A leucine on a helix near the C terminus of the target, the transcriptional activator FlhD from Chromatiaceae, lay between the first and third helices of an 82-residue minibinder. All structures described here were predicted, and effects on binding were computed from their interfaces rather than measured.

Target sequence: MTDTHSTPDGEPPRTNPAAYQDCEVDTLNLMWLLGARELARSDAEKAVLVYGLDREVLEILRHASLTMLRELAASGVLLFRPRFRVCWLQDRLRTTGPSALGLGLQVILLAAEEVAQP

Starting binder: SKNRQKRKAIKTLLKMLREEVASIAKKLQHPKFDKAKAIADAKIDELEAMADNSNDDPDVLAEILERLMKLIRDLQAVLASI

Predicted starting complex, target first:
């Protein structure tokens, strides 16, 4: 039950979050890797579209153990990057109104545009 | 082949779009979008059939993608109008 919110220990227990390594980054990496692995296991083509990862990368991830993914995630730097270019982001931010319901449409459009590129 | 992979990606995109449009319609519950959903579902059916009958012809697949992207933009425009 004792989950050290701060970090997996090979170090003394943390007493001050400000002295903590950026475990938020490691956590984001792990969630991303796990999500990609599980989707690749259930629907490989959807995983390519949703995560924007090469088919070869997803094949490796789908066979990776949790221990391997935790080791990869604990890099201290974010392992994934935005799939969009600045102009795409600027255009979407200028779109106003209750378009939170339309965010899934924006993601599907981005994926379609990627498939359409030669 | 690359064309076969593109056809599979198109089929997956169409499935994702159908599910997303249904989700939006359920949450929004607005007659204007319900009408747009009915039109979108019909177009998705047509595009699925085109993909299935394409023999992985790259020109046919490119046309399906153009129509798919246009449909998404039309749906975004409907949402923006509400």

That leucine, Leu105, belonged to a largely nonpolar target surface that continued through Ile108, Ala112 and Val115 to Leu49, bordered by the charged Glu45, Lys46 and Arg55. Each mutant carried two swaps in the binder and was compared with its parent, the best design up to that point.

## Mutant 1

Swapping alanine 9 to aspartate and leucine 75 to tyrosine left predicted binding essentially unchanged. In helix 1, Asp9 formed a salt bridge with target Arg55 but also approached Glu45, so attraction and repulsion may have cancelled. In helix 3, Tyr75 only grazed target Leu105, against which leucine had packed. The starting binder remained the parent.

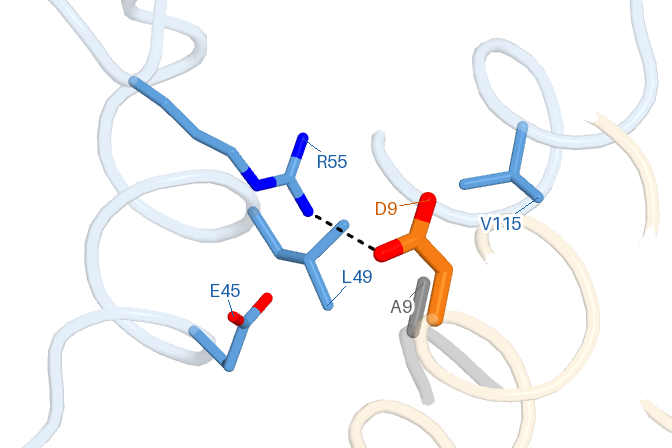
Alanine 9 (gray) to aspartate (orange), with target Glu45, Leu49, Arg55 and Val115 in blue. Throughout, dashed lines are the polar contacts of just the one model drawn; the text follows the consensus of the predictions, so the two can differ.

## Mutant 2

With threonine 12 to tyrosine and glutamate 20 to histidine, both in helix 1, the design ranked about level with the parent. Tyr12 stayed on target Lys46 but traded Glu45 and Leu49 for Val50, while His20 kept target Gly104 and Ile108 and lost Leu105. Neither ring was retained.

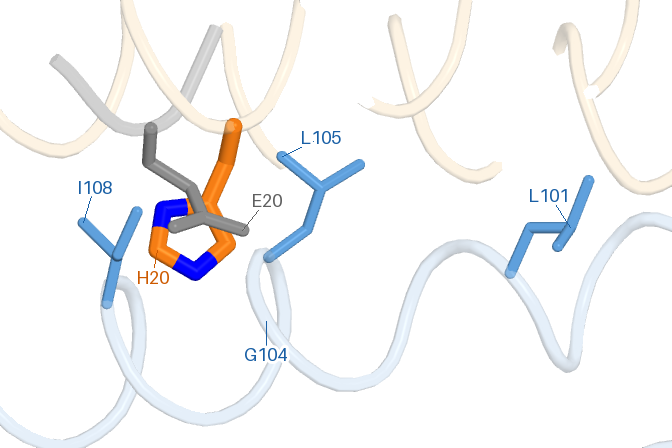
Glutamate 20 to histidine, with target Gly104, Leu105 and Ile108.

## Mutant 3

Glutamate 20 to aspartate and arginine 73 to lysine gave a comparable predicted binder, which was set aside. The shorter Asp20 replaced packing against target Leu105 with a hydrogen bond to its backbone. Lys73 still touched target Leu109 but lacked arginine's salt bridge to Glu113, suggesting that the bridge was dispensable here.

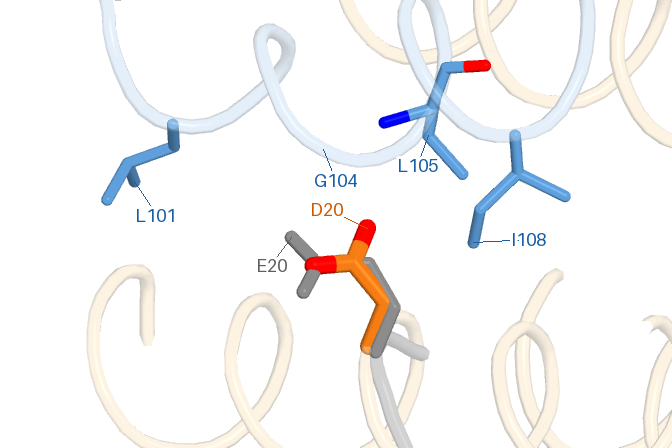
Glutamate 20 to aspartate, with target Gly104, Leu105 and Ile108.

## Mutant 4

Alanine 9 to leucine and leucine 68 to phenylalanine produced a far better predicted binder. Ala9 had touched only Val115 on the target, whereas Leu9 also reached Glu45, Val48 and Leu49. In helix 3, Phe68 settled against target Ile108 and Ala112, where leucine had made no consistent contact. Both larger side chains plausibly buried more nonpolar surface, although this mutant could not separate their contributions. It became the parent.

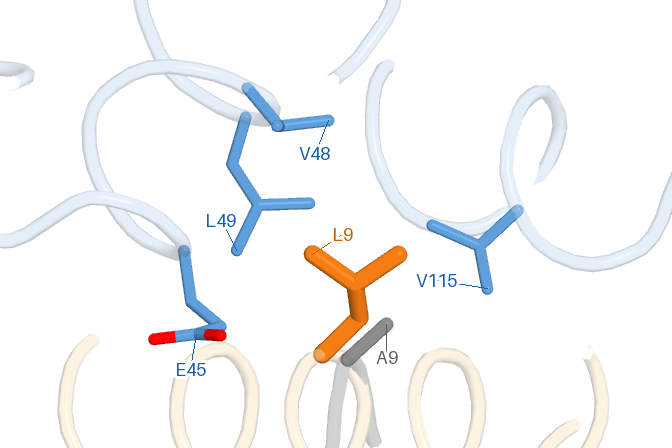
Alanine 9 to leucine, with target Glu45, Val48, Leu49 and Val115.

## Mutant 5

After glutamine 5 to methionine and threonine 12 to isoleucine, predicted binding was reduced. Met5 lay against target Glu45 and Arg55, the latter only brushed by glutamine, and Ile12 kept threonine's partners. Binder Met16 lost target Leu49. Replacing polar groups with nonpolar ones may have suited this charged border poorly.

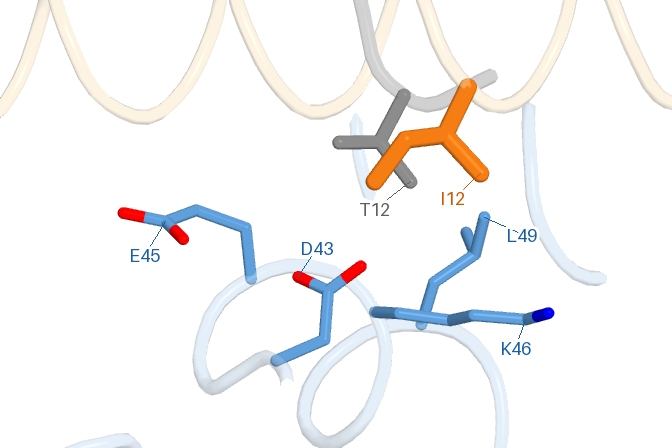
Threonine 12 to isoleucine, with target Glu45, Lys46 and Leu49.

## Mutant 6

The mutant carrying leucine 9 to lysine and glutamate 20 to glutamine ranked far lower. Lys9 held target Leu49 and Val115 but lost Glu45 and Val48, while Gln20 preserved glutamate's contacts. A positive charge on a nonpolar patch was the likelier cost, though neither swap was tested alone.

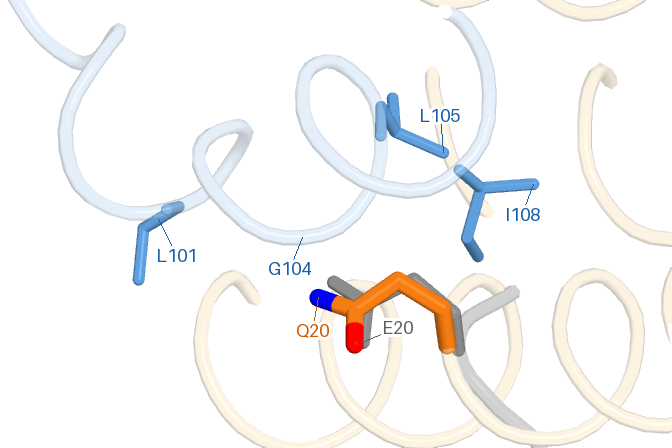
Glutamate 20 to glutamine, with target Gly104, Leu105 and Ile108.

## Mutant 7

Leucine 13 to isoleucine and leucine 65 to valine made a poorer predicted binder. In helix 1, Ile13 gained target Ile108 and Ala111 but let go of Val115. In helix 3, the shorter Val65 also lost target Val115, keeping only Ala116. Both replacements were hydrophobic but branched close to the backbone, so shape and reach probably mattered.

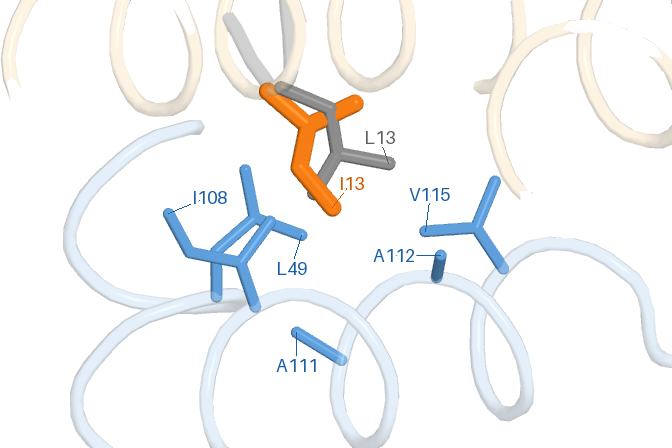
Leucine 13 to isoleucine, with target Leu49, Ile108, Ala111, Ala112 and Val115.

## Mutant 8

With leucine 13 to histidine and leucine 28 to alanine, predicted binding was sharply reduced. His13 hydrogen-bonded to the backbone of target Ile108, but both it and binder Leu9 lost target Val115. Ala28 scarcely reached target Leu101. Burial of a polar ring, the loss of leucine's bulk at position 28, or both could have outweighed the new bond.

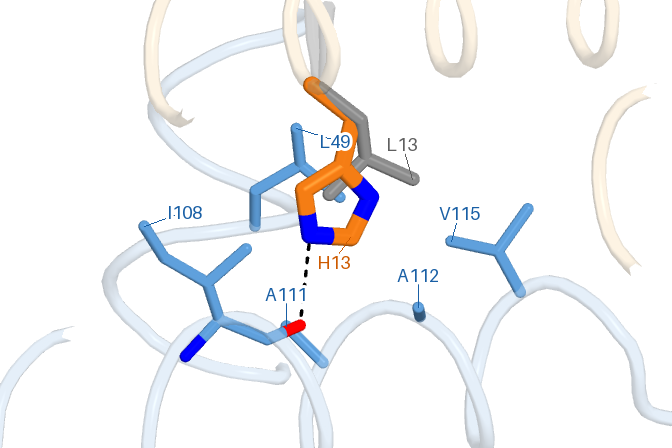
Leucine 13 to histidine, with target Leu49, Ile108, Ala112 and Val115.

## Mutant 9

Combining glutamate 20 to leucine with leucine 65 to glutamine lowered the ranking. Leu20 met the same target residues as glutamate, Gly104, Leu105 and Ile108, so its hydrophobicity brought no new partner. The polar Gln65 lost target Val115, as valine had, which again suggested that covering this residue was useful.

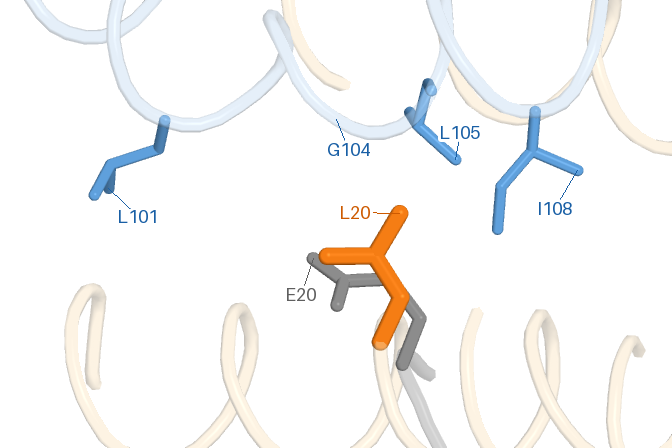
Glutamate 20 to leucine, with target Gly104, Leu105 and Ile108.

## Mutant 10

Leucine 9 to glutamine and lysine 27 to glutamate yielded a much poorer predicted binder. Gln9 retained only Val115 of leucine's target partners, whereas position 27 stayed on target Leu101 despite its reversed charge. The contacts pointed to position 9, where an amide was presumably a poor match for target Val48 and Leu49.

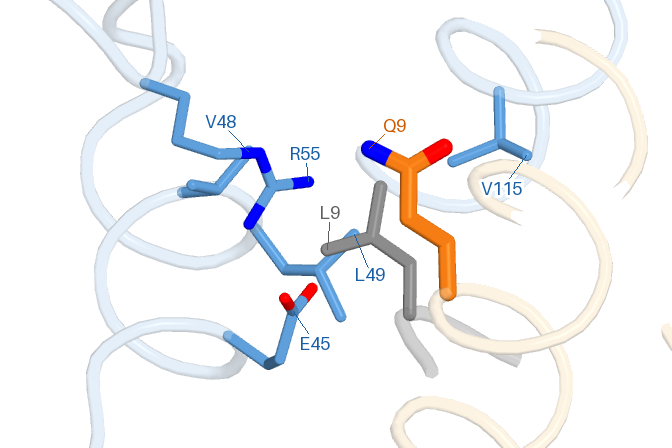
Leucine 9 to glutamine, with target Glu45, Val48, Leu49 and Val115.

## Mutant 11

Lysine 6 to arginine and lysine 8 to arginine, early in helix 1, made little difference to predicted binding. Arg6 added hydrogen bonds to the backbone of target Val115 and Gln117. Arg8 remained on target Glu45 but came near the similarly charged Arg55, possibly offsetting that gain. The parent was kept.

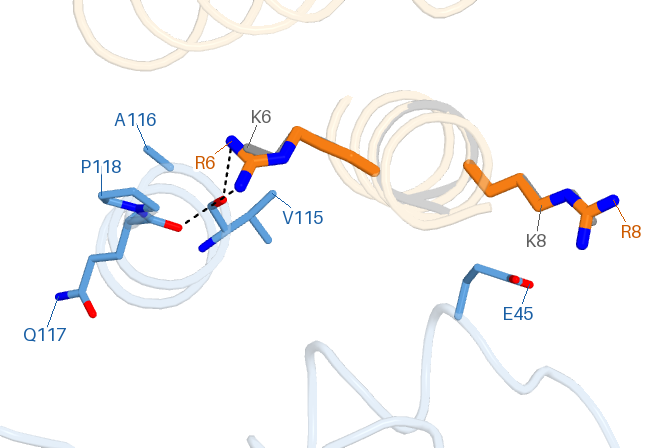
Lysines 6 and 8 to arginine, with target Glu45, Val115 and Gln117.

## Mutant 12

The design with leucine 9 to methionine and arginine 73 to alanine ranked lower. Met9 touched the same target residues as leucine, while Ala73 gave up the salt bridge to target Glu113 and left the interface. Because mutant 3 had tolerated losing that bridge, a looser fit by the flexible methionine may have contributed.

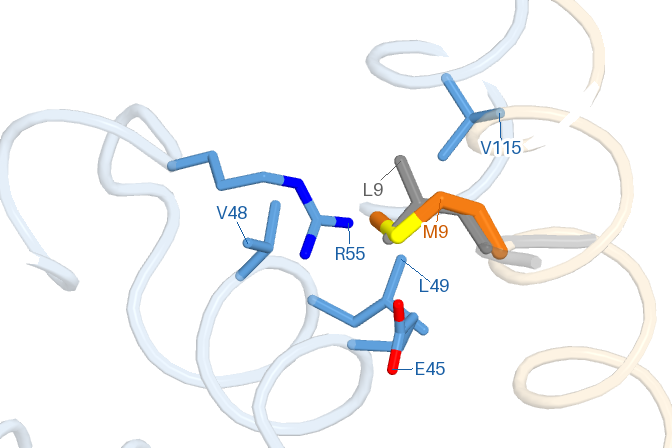
Leucine 9 to methionine, with target Glu45, Val48, Leu49 and Val115.

## Mutant 13

Following glutamine 5 to asparagine and phenylalanine 68 to valine, predicted binding was about the same. Asn5 rested against target Arg55, and the small Val68 no longer reached target Ile108 or Ala112. This tolerance suggested that Leu9 had supplied most of the gain in mutant 4, unless Asn5 compensated for the missing ring. The parent kept Gln5 and Phe68.

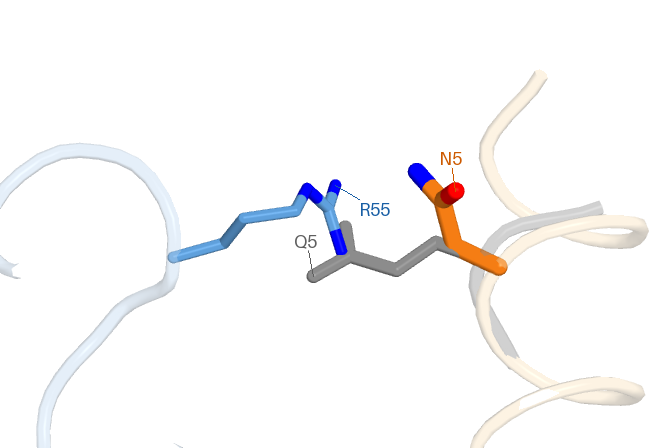
Glutamine 5 to asparagine, with target Arg55.

## Mutant 14

Leucine 9 to tyrosine and methionine 69 to valine reduced predicted binding. Tyr9 preserved leucine's contacts, but Val69 in helix 3 held only target Leu109, losing Ala112 and Glu113. Either valine's shorter reach or an awkward fit of the bulky phenol could have been responsible.

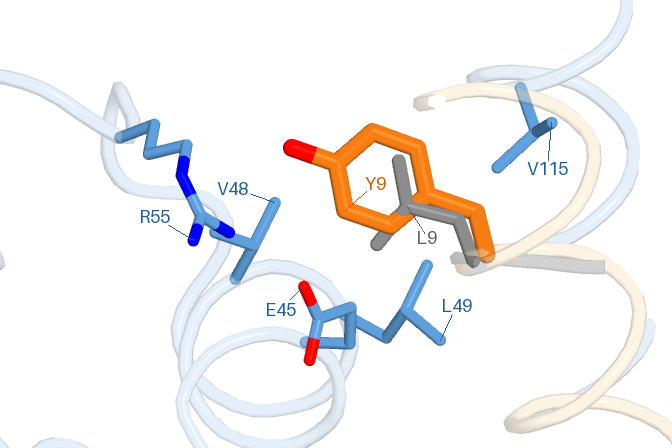
Leucine 9 to tyrosine, with target Glu45, Val48, Leu49 and Val115.

## Mutant 15

Pairing leucine 9 to methionine with phenylalanine 68 to leucine gave a poorer predicted binder. Met9 again kept leucine's partners, while Leu68 lost target Ile108 and only skimmed Ala112. Since removing the ring had been tolerated in mutant 13, methionine was the likelier cause, although its contacts did not show why.

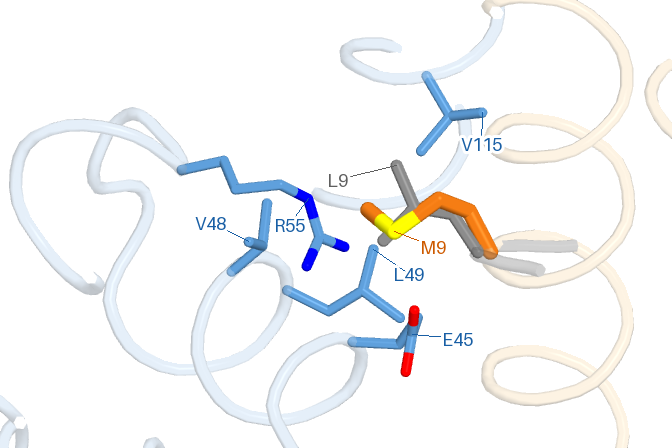
Leucine 9 to methionine, with target Glu45, Val48, Leu49 and Val115.

## Mutant 16

With leucine 9 to serine and glutamate 20 to leucine, the design ranked far below the parent. Ser9 hydrogen-bonded to target Glu45 and Arg55 but no longer covered Val48 and Leu49, and Leu20 kept glutamate's contacts. Polar bonds at the border, where water competes for them, apparently could not replace nonpolar packing.

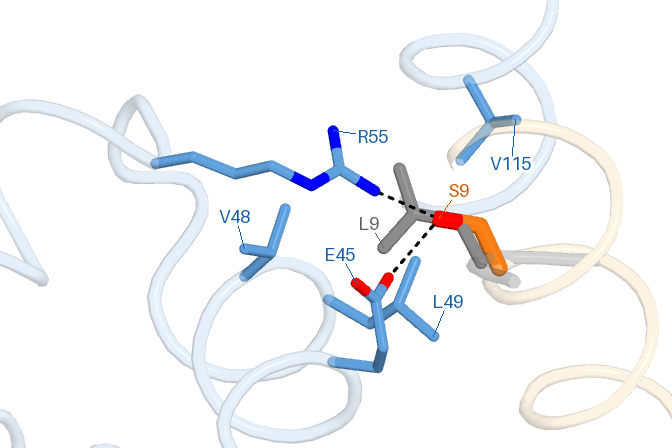
Leucine 9 to serine, with target Glu45, Val48, Leu49 and Arg55.

## Mutant 17

Glutamine 5 to glutamate and leucine 65 to tryptophan left the ranking roughly unchanged and were not carried forward. Glu5 formed a salt bridge with target Arg55. Trp65 kept target Val115 and Ala116 and added Ala112, although binder Leu13 lost target Val115. Position 65 thus seemed to have room for a large hydrophobic residue.

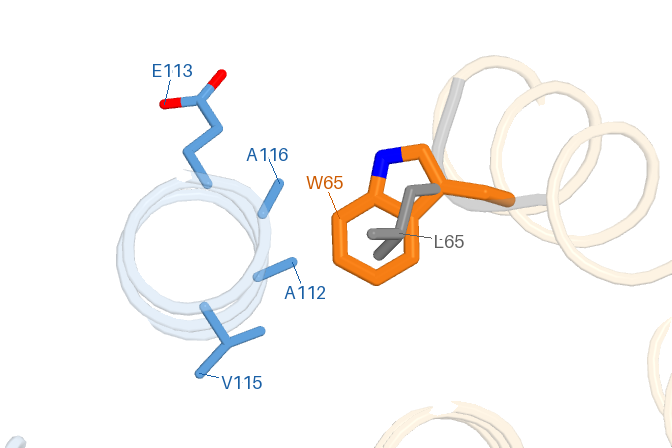
Leucine 65 to tryptophan, with target Ala112, Val115 and Ala116.

## Mutant 18

Threonine 12 to tryptophan and glutamate 20 to aspartate gave a predicted binder on a par with the parent, which was retained. Trp12 kept threonine's partners and added packing and a hydrogen bond with target Asp43. Asp20 again bonded to the backbone of target Leu105. The extra contact at the charged edge brought no evident benefit.

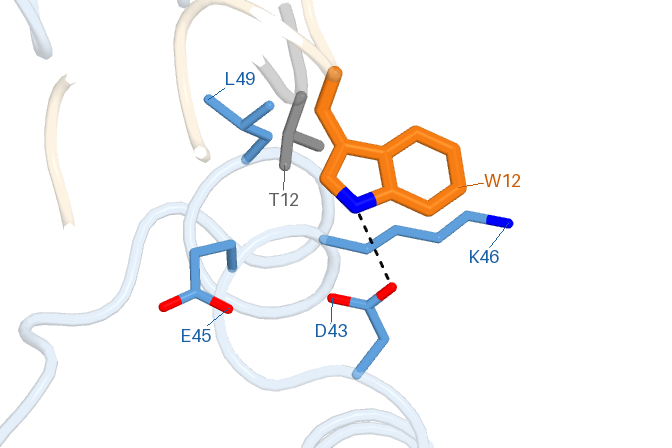
Threonine 12 to tryptophan, with target Asp43, Glu45, Lys46 and Leu49.

## Mutant 19

With isoleucine 72 to glutamate and glutamine 76 to methionine, both in helix 3, predicted binding was improved. Glu72 maintained isoleucine's packing against target Leu105, Ile108 and Leu109, presumably through its methylene groups, and added a hydrogen bond to the Leu109 backbone. Met76 extended from target Leu105, glutamine's only partner, onto Gln106 and Leu109. Wider packing, the new bond or both may have helped, and both swaps were kept.

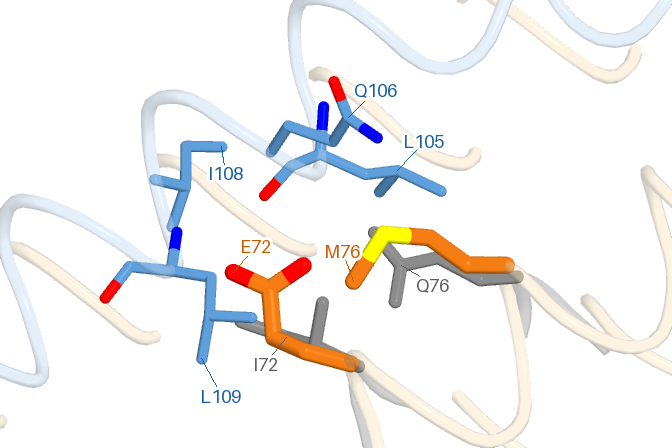
Isoleucine 72 to glutamate and glutamine 76 to methionine, with target Leu105, Gln106, Ile108 and Leu109.

## What the predictions favored

Mutant 19 was the best design overall. It ranked far higher than the starting binder, from which it differed by Leu9, Phe68, Glu72 and Met76.

Final binder: SKNRQKRKLIKTLLKMLREEVASIAKKLQHPKFDKAKAIADAKIDELEAMADNSNDDPDVLAEILERFMKLERDLMAVLASI

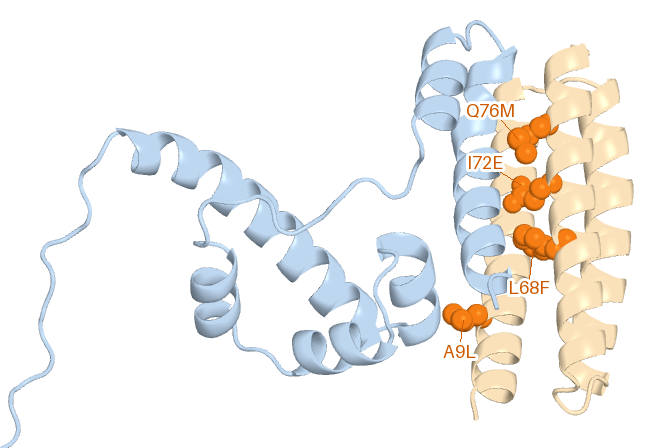
The final complex, with the target pale blue, the binder pale orange and side chains that differed from the start as orange spheres.

The predictions favored a binder that covered FlhD's nonpolar surface with well-fitted side chains from helices 1 and 3. The clearest preference was for leucine at position 9, spanning target Val48, Leu49 and Val115. Every mutant that replaced this leucine ranked lower, and those with lysine, glutamine or serine fell further than those with methionine or tyrosine. Leucine at 13 and a large hydrophobic residue at 65 appeared to complete the cover around target Val115. Further along, the favored design placed Met69 against target Leu109 and Ala112, the Glu72 and Met76 pair over target Leu105 and Leu109, and Leu28 against target Leu101.

Binder positions 5, 6, 8, 12, 20 and 68 accepted some substitutions, but extra salt bridges or hydrogen bonds at the border gave no clear predicted gain. Because swaps came in pairs, these preferences remained inferences. The predictions argued against polar or charged residues at 9, 13 and 65, against shortening the side chains at 28, 65 and 69, and against making both 5 and 12 purely nonpolar beside the target's charged edge.